The target is a DUF4177 domain-containing protein from Verrucomicrobiota.

Target sequence: MSLSYKSFVVTVPGLKVKGDDTSTKMSGMISEVLNEQAKFGWELKQITPALIRDGALQKVILTMEKEVKKSKD

Starting nanobody, numbered sequentially along its chain: QVQLVESGGGLVQAGGSLRLSCAASGSIADALQVGWYRQAPGKQRELVAAIVKGFPPDYADSVKGRFTLSRDNAKNTVYLQMNSLKPEDTAVYYCNVLRGTSYWGQGTQVTVSS

Modelled complex:
């Protein structure tokens, strides 16, 4: 048994329409990705803020972990 | 905004193959995730295969080894090659692109007869 890691960036563009809530969009995107990647066996290890622009968090880094079986070992 | 149009579905006998295509009206090169979901009657929609930007495709266990997800960024198209089809693969297949928000196609029916 060994652990595998991946880190990727979730980016939400700045406000495009008056009334947009970038934080709500970011939260929704993170939840969607986490829930779907969990079905492939990935677990969230850390969320790292990566870019704040115009008072809103626009990029985060998701670091995920997966337990990988070595089929030949 | 991105519009997605699926094609390639249909009726096929078990053991057969189908290739699904999803044409996007806008660029998918910078999408966080592209993939395919499916929903069988009476069941919840489930993730079948996805590519997170910068990583190889991942697959649900039930399709691993039989399905191959790919994309052509120049054509803004996502493909799902489905081989060795089984009756339990019968579902409506939806293309999904995650870029700022989730974009969904209207779905294409895949029916696998025994």

All structures and binding effects described here are computed predictions, not measurements.

Q: The starting design is the current lead, and it has no reliable pose from which to read contacts. What does G100→Q, in its CDR3, do?

A: Predicted binding is weaker, so G100 stays. The variant cannot be placed reliably either, leaving the loss unexplained.

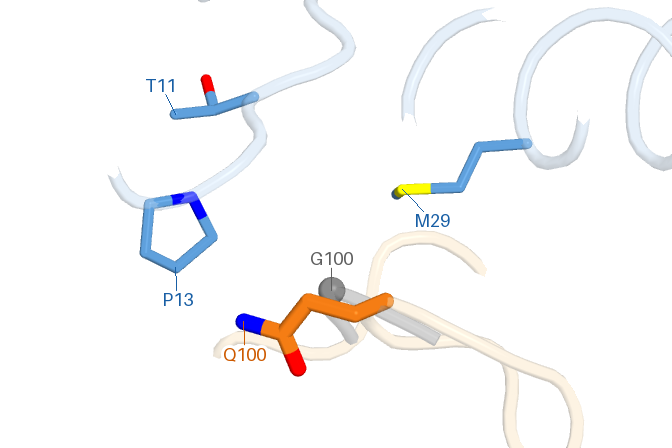
G100→Q, with the old residue in gray, the new one in orange, and target residues T11, P13 and M29 in blue. Here and below, any dashes link polar atoms that lie close in one sampled model; the text goes by what most predictions agree on, which may be fewer bonds.

Q: What about F55→G in CDR2 together with S102→I in CDR3, where the old contacts are likewise unknown?

A: The pair comes out behind in the prediction and is dropped. The pose is still uncertain, and neither mutation can be singled out.

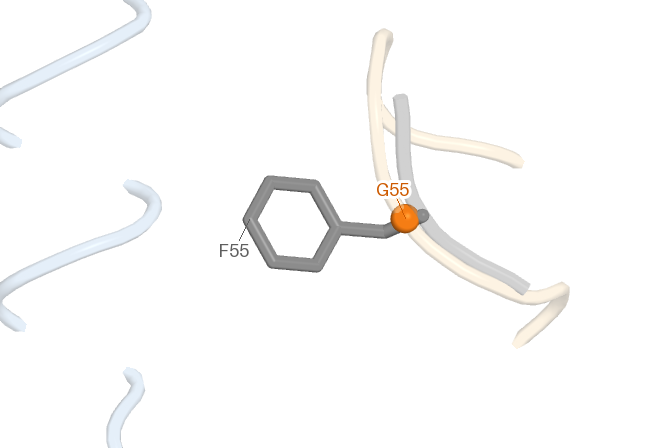
F55→G, with the old binder laid onto the new pose and no target residue close enough to draw.

Q: A50→L enlarges a small CDR2 side chain that has no established contacts. How does the design fare?

A: The mutation is predicted to boost binding greatly, and this variant becomes the current lead. The nanobody now takes a definite pose, with L50 against E36 and F40 on a target helix. Leucine probably reaches the phenyl ring and the glutamate's carbon chain where alanine is too short.

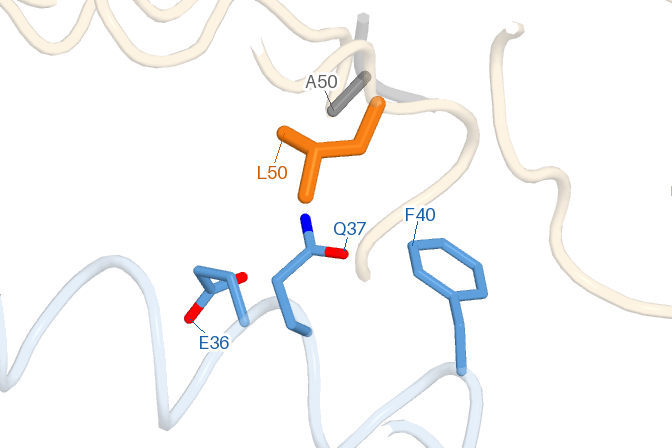
A50→L beside target residues E36, Q37 and F40.

Q: In CDR2, D58 forms a salt bridge with target K6 and rests against target F40. What follows from D58→R?

A: The result is a large predicted loss, and D58 is retained. The pose becomes uncertain, plausibly because a positive arginine now faces the lysine that aspartate attracted.

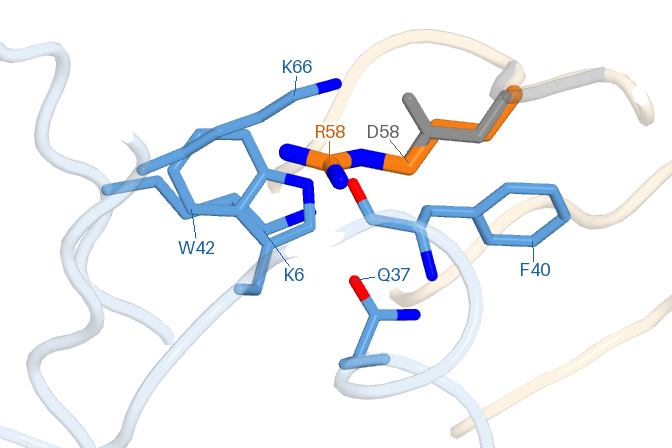
D58→R laid onto the earlier pose, among target residues K6, Q37, F40, W42 and K66.

Q: L50→D puts an acid where the binder's leucine meets target E36 and F40. What is the effect?

A: Predicted binding is far weaker, so the current lead keeps L50. No dependable pose remains. Aspartate likely gives up nonpolar contact with the target's F40 while being repelled by its E36.

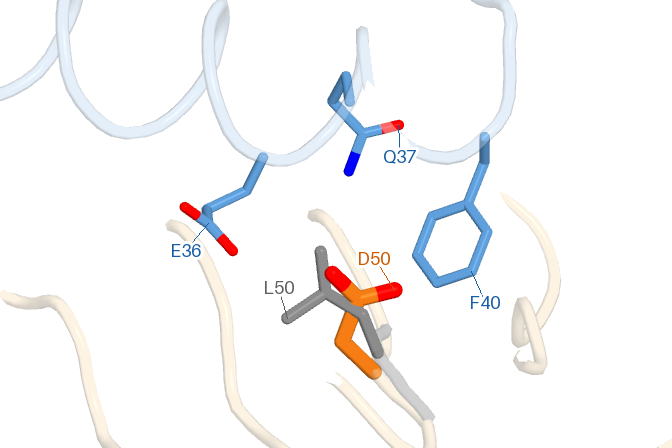
L50→D laid onto the earlier pose, with target residues E36, Q37 and F40.

Q: L98 in CDR3 lies against E32 of the target helix. How does L98→F compare?

A: It is far inferior by the score and is set aside. The variant has no trustworthy placement. A larger, rigid ring may not fit where leucine does, even though both are hydrophobic.

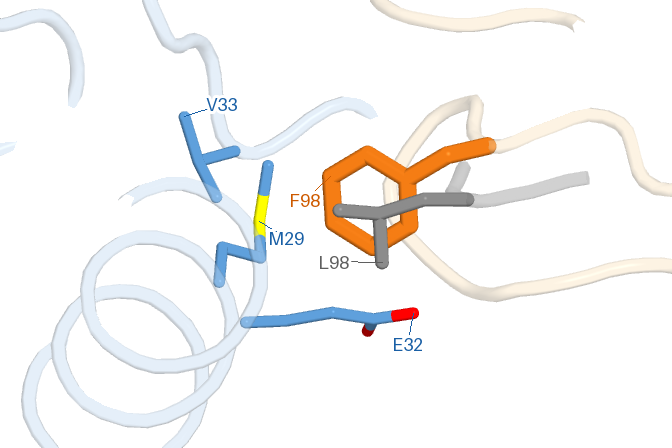
L98→F near target residues M29, E32 and V33.

Q: Q33 in CDR1 touches target V33 and hydrogen-bonds to target Q37, while R99 in CDR3 leans on P13 in a target loop. What happens with Q33→H and R99→I?

A: Together they are predicted to diminish binding sharply, and neither is kept. The binder loses its defined pose. Histidine may fit the helix less readily than a flexible chain, but this trial cannot separate its effect from isoleucine's.

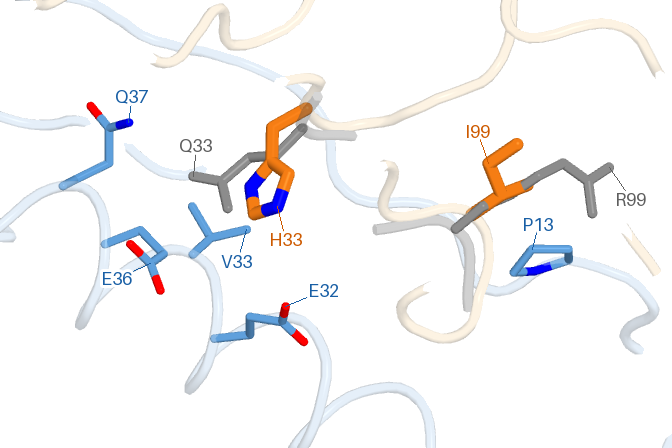
Q33→H and R99→I with target residues P13, E32, V33, E36 and Q37.

Q: Binder L50 contacts target E36 and F40, and binder S102 hydrogen-bonds to target E32. Where do L50→K and S102→N leave the design?

A: It falls far behind in the prediction, and the current lead stands. No clear pose emerges. Lysine might seem a partner for target E36, yet its charge may be costly to bury beside F40. The asparagine could also contribute.

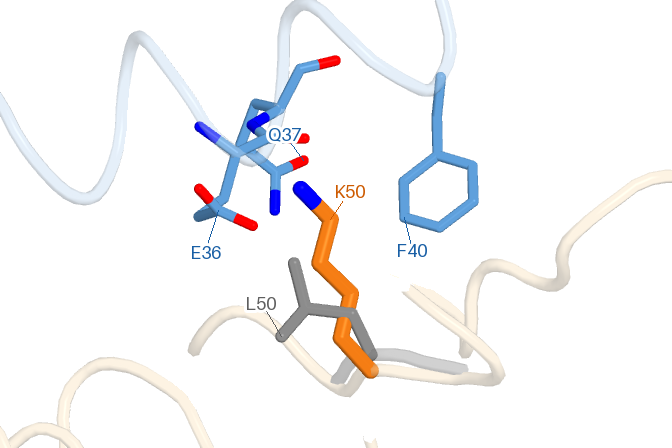
L50→K laid onto the earlier pose, next to target residues E36, Q37 and F40.

Q: F55 in CDR2 lies along K6, S7 and F8 of a target strand. What does F55→L bring?

A: It brings a large predicted loss, so F55 stays. The variant's position on the target is unresolved. Leucine perhaps covers this strand less well than the flat ring and offers no polar interaction in exchange.

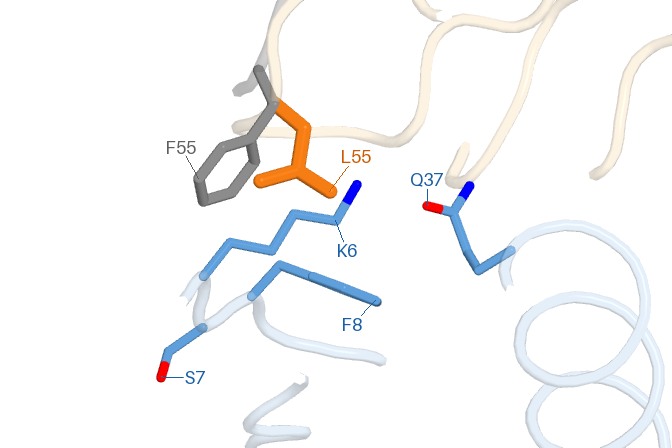
F55→L laid onto the earlier pose, with target residues K6, S7, F8 and Q37.

Q: F55→P replaces that same strand-facing ring, while D58→L replaces the acid that pairs with target K6 and touches target F40. How does the combination do?

A: Predicted binding is much weaker, and both mutations are discarded. There is no reliable pose to inspect. Leucine cannot form the salt bridge and proline may distort CDR2, so either or both could be responsible.

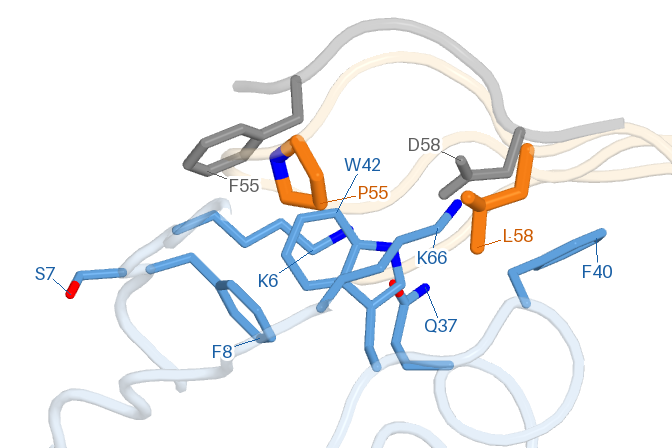
D58→L and F55→P laid onto the earlier pose, with target residues including K6, S7, F8 and F40.

Q: D58→E lengthens the binder's acid beside target K6 and F40 by one carbon. What is the outcome?

A: This is a predicted gain, and E58 joins the current lead. It keeps the K6 salt bridge and the F40 contact, and adds a salt bridge to target K66 and a hydrogen bond to target W42. The extra length apparently brings the same charge closer to more partners.

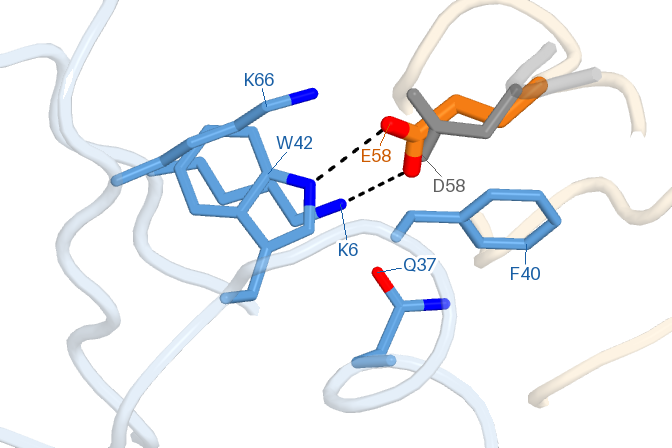
D58→E among target residues K6, Q37, F40, W42 and K66.

Q: R99 in CDR3 sits against target P13. What does R99→L do?

A: Predicted binding is essentially unchanged, and the current lead keeps R99. Leucine touches P13 too, suggesting that this contact relies on arginine's carbon chain more than on its charge.

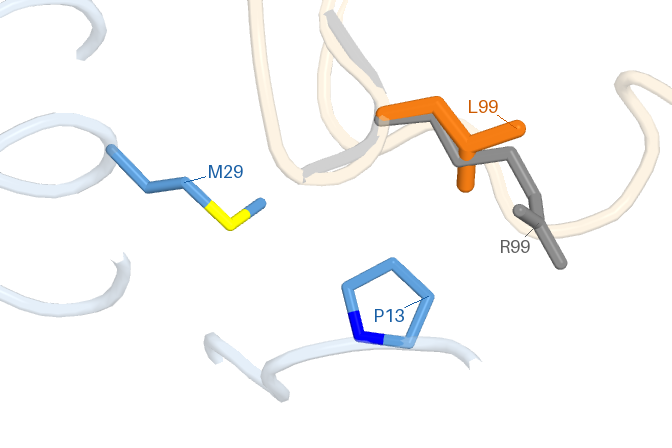
R99→L near target residues P13 and M29.

Q: Binder E58 engages target K6, K66, F40 and W42, while its CDR2 neighbour Y59 only grazes F40. How do E58→D and Y59→V fare together?

A: The variant is inferior by the score and is not carried forward. D58 holds on to target K6, F40 and W42 but lacks the K66 salt bridge, and V59 remains at the fringe of F40. The shorter acid is the likelier cause, consistent with the earlier comparison at position 58, though valine may play a part.

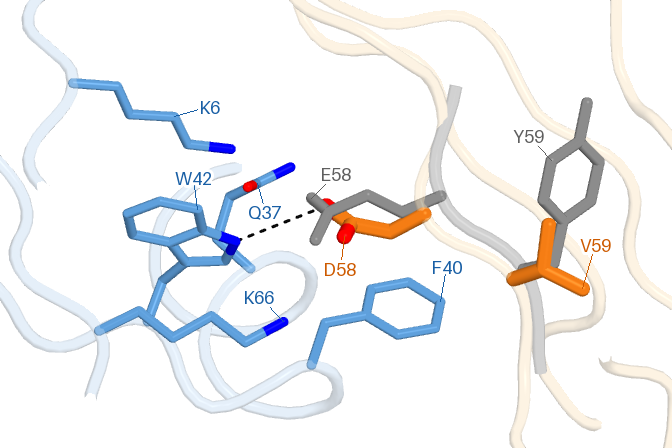
E58→D and Y59→V with target residues K6, Q37, F40, W42 and K66.

Q: E58→T places a small polar side chain where the binder meets target K6, K66, F40 and W42. What results?

A: The mutation is predicted to diminish binding greatly, so E58 remains. The pose is no longer well defined. Threonine can form hydrogen bonds, but it lacks the charge and reach that seem to suit the target's lysines.

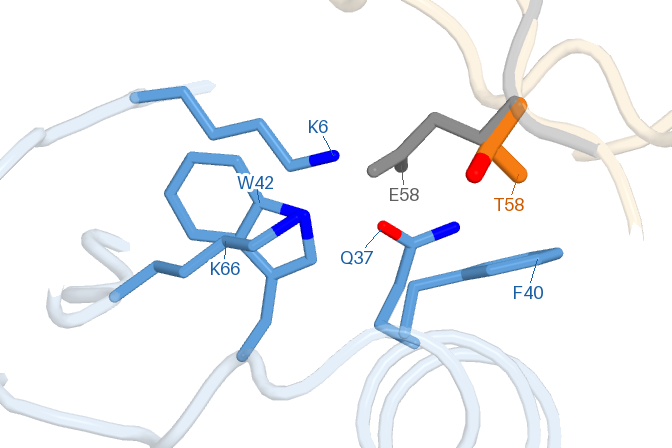
E58→T laid onto the earlier pose, beside target residues K6, Q37, F40, W42 and K66.

Q: Binder Q33 touches target V33 and hydrogen-bonds to target Q37, and binder F55 covers target K6, S7 and F8. What comes of Q33→M with F55→Q?

A: The pair comes out ahead in the prediction, and both mutations enter the current lead. M33 lies along target E32, V33 and E36, while Q55 touches target K6 and hydrogen-bonds to the backbone of target S7. Elsewhere, binder E58 gains a hydrogen bond to target Q37 but loses its salt bridge to K66, and binder S102 loses its hydrogen bond to target E32.

Broader packing on the helix and a polar contact with the strand may outweigh those losses. Neither mutation is tested alone, so the credit belongs to the pair.

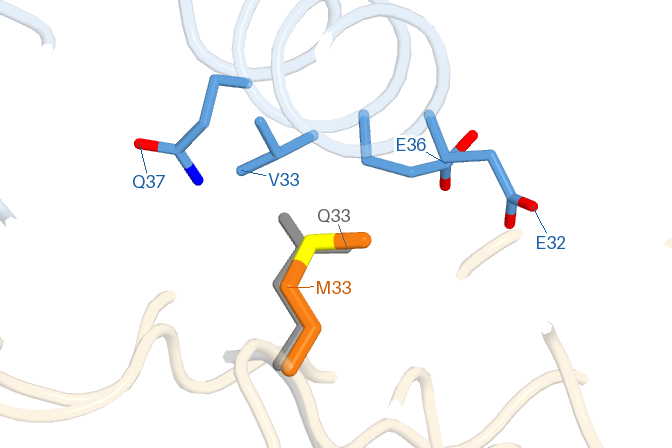
Q33→M beside target residues E32, V33, E36 and Q37.

Q: Binder E58 now forms a salt bridge with the target's K6, hydrogen-bonds to its Q37 and W42, and rests on its F40. How does E58→V compare?

A: Predicted binding is far weaker, and the current lead is unchanged. The variant has no convincing pose. Valine's side chain can make neither the salt bridge nor the hydrogen bonds, which probably accounts for the loss.

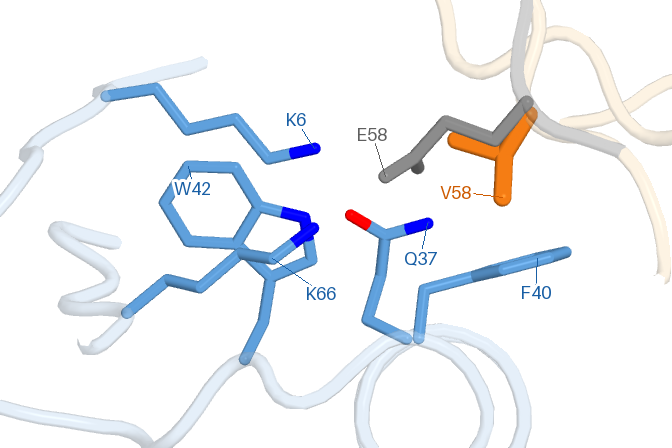
E58→V laid onto the earlier pose, with target residues K6, Q37, F40, W42 and K66.

The best design overall carries Q33→M, A50→L, F55→Q and D58→E. Its predicted binding is far stronger than that of the starting design, and its interface is modelled with confidence.

Final sequence: QVQLVESGGGLVQAGGSLRLSCAASGSIADALMVGWYRQAPGKQRELVALIVKGQPPEYADSVKGRFTLSRDNAKNTVYLQMNSLKPEDTAVYYCNVLRGTSYWGQGTQVTVSS

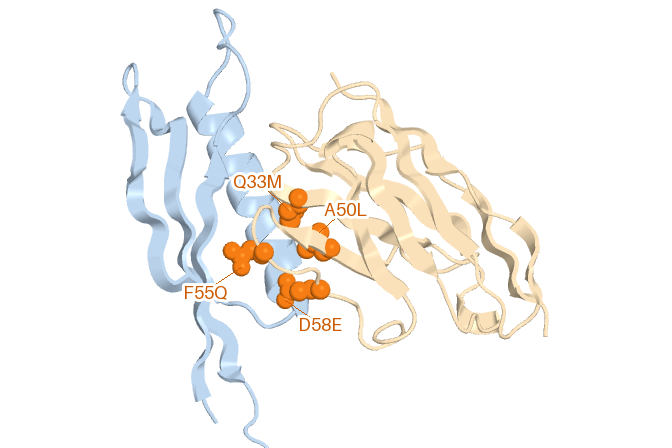
The whole final complex, with the target in pale blue, the binder in pale orange, and the side chains that differ from the start as orange spheres.

Against this target, the predictions favor a largely nonpolar binder surface over the helix running from M29 to F40. Leucine at binder position 50, against target E36 and F40, is the mutation that first yields a definite pose. Binder M33 and L98 extend the packing along the helix, and binder L32 and V52 span the helix and target F8. The framework takes part too: L47 meets target K39 and F40, and Y37 hydrogen-bonds to target E36. Binder positions 32, 37, 47 and 52 are never mutated, so their roles rest on the modelled structure alone.

The predictions also favor an acid at binder position 58, preferably glutamate, facing target K6, Q37 and W42. At position 55, the target strand accepts phenylalanine, or glutamine when paired with binder M33. At position 99, either arginine or leucine serves against target P13.

They disfavor aspartate at binder position 50, and possibly any charge there, along with positive or neutral replacements at 58, leucine at 55 and phenylalanine at 98. Those last two cases suggest that a hydrophobic side chain must also have a shape that fits its site.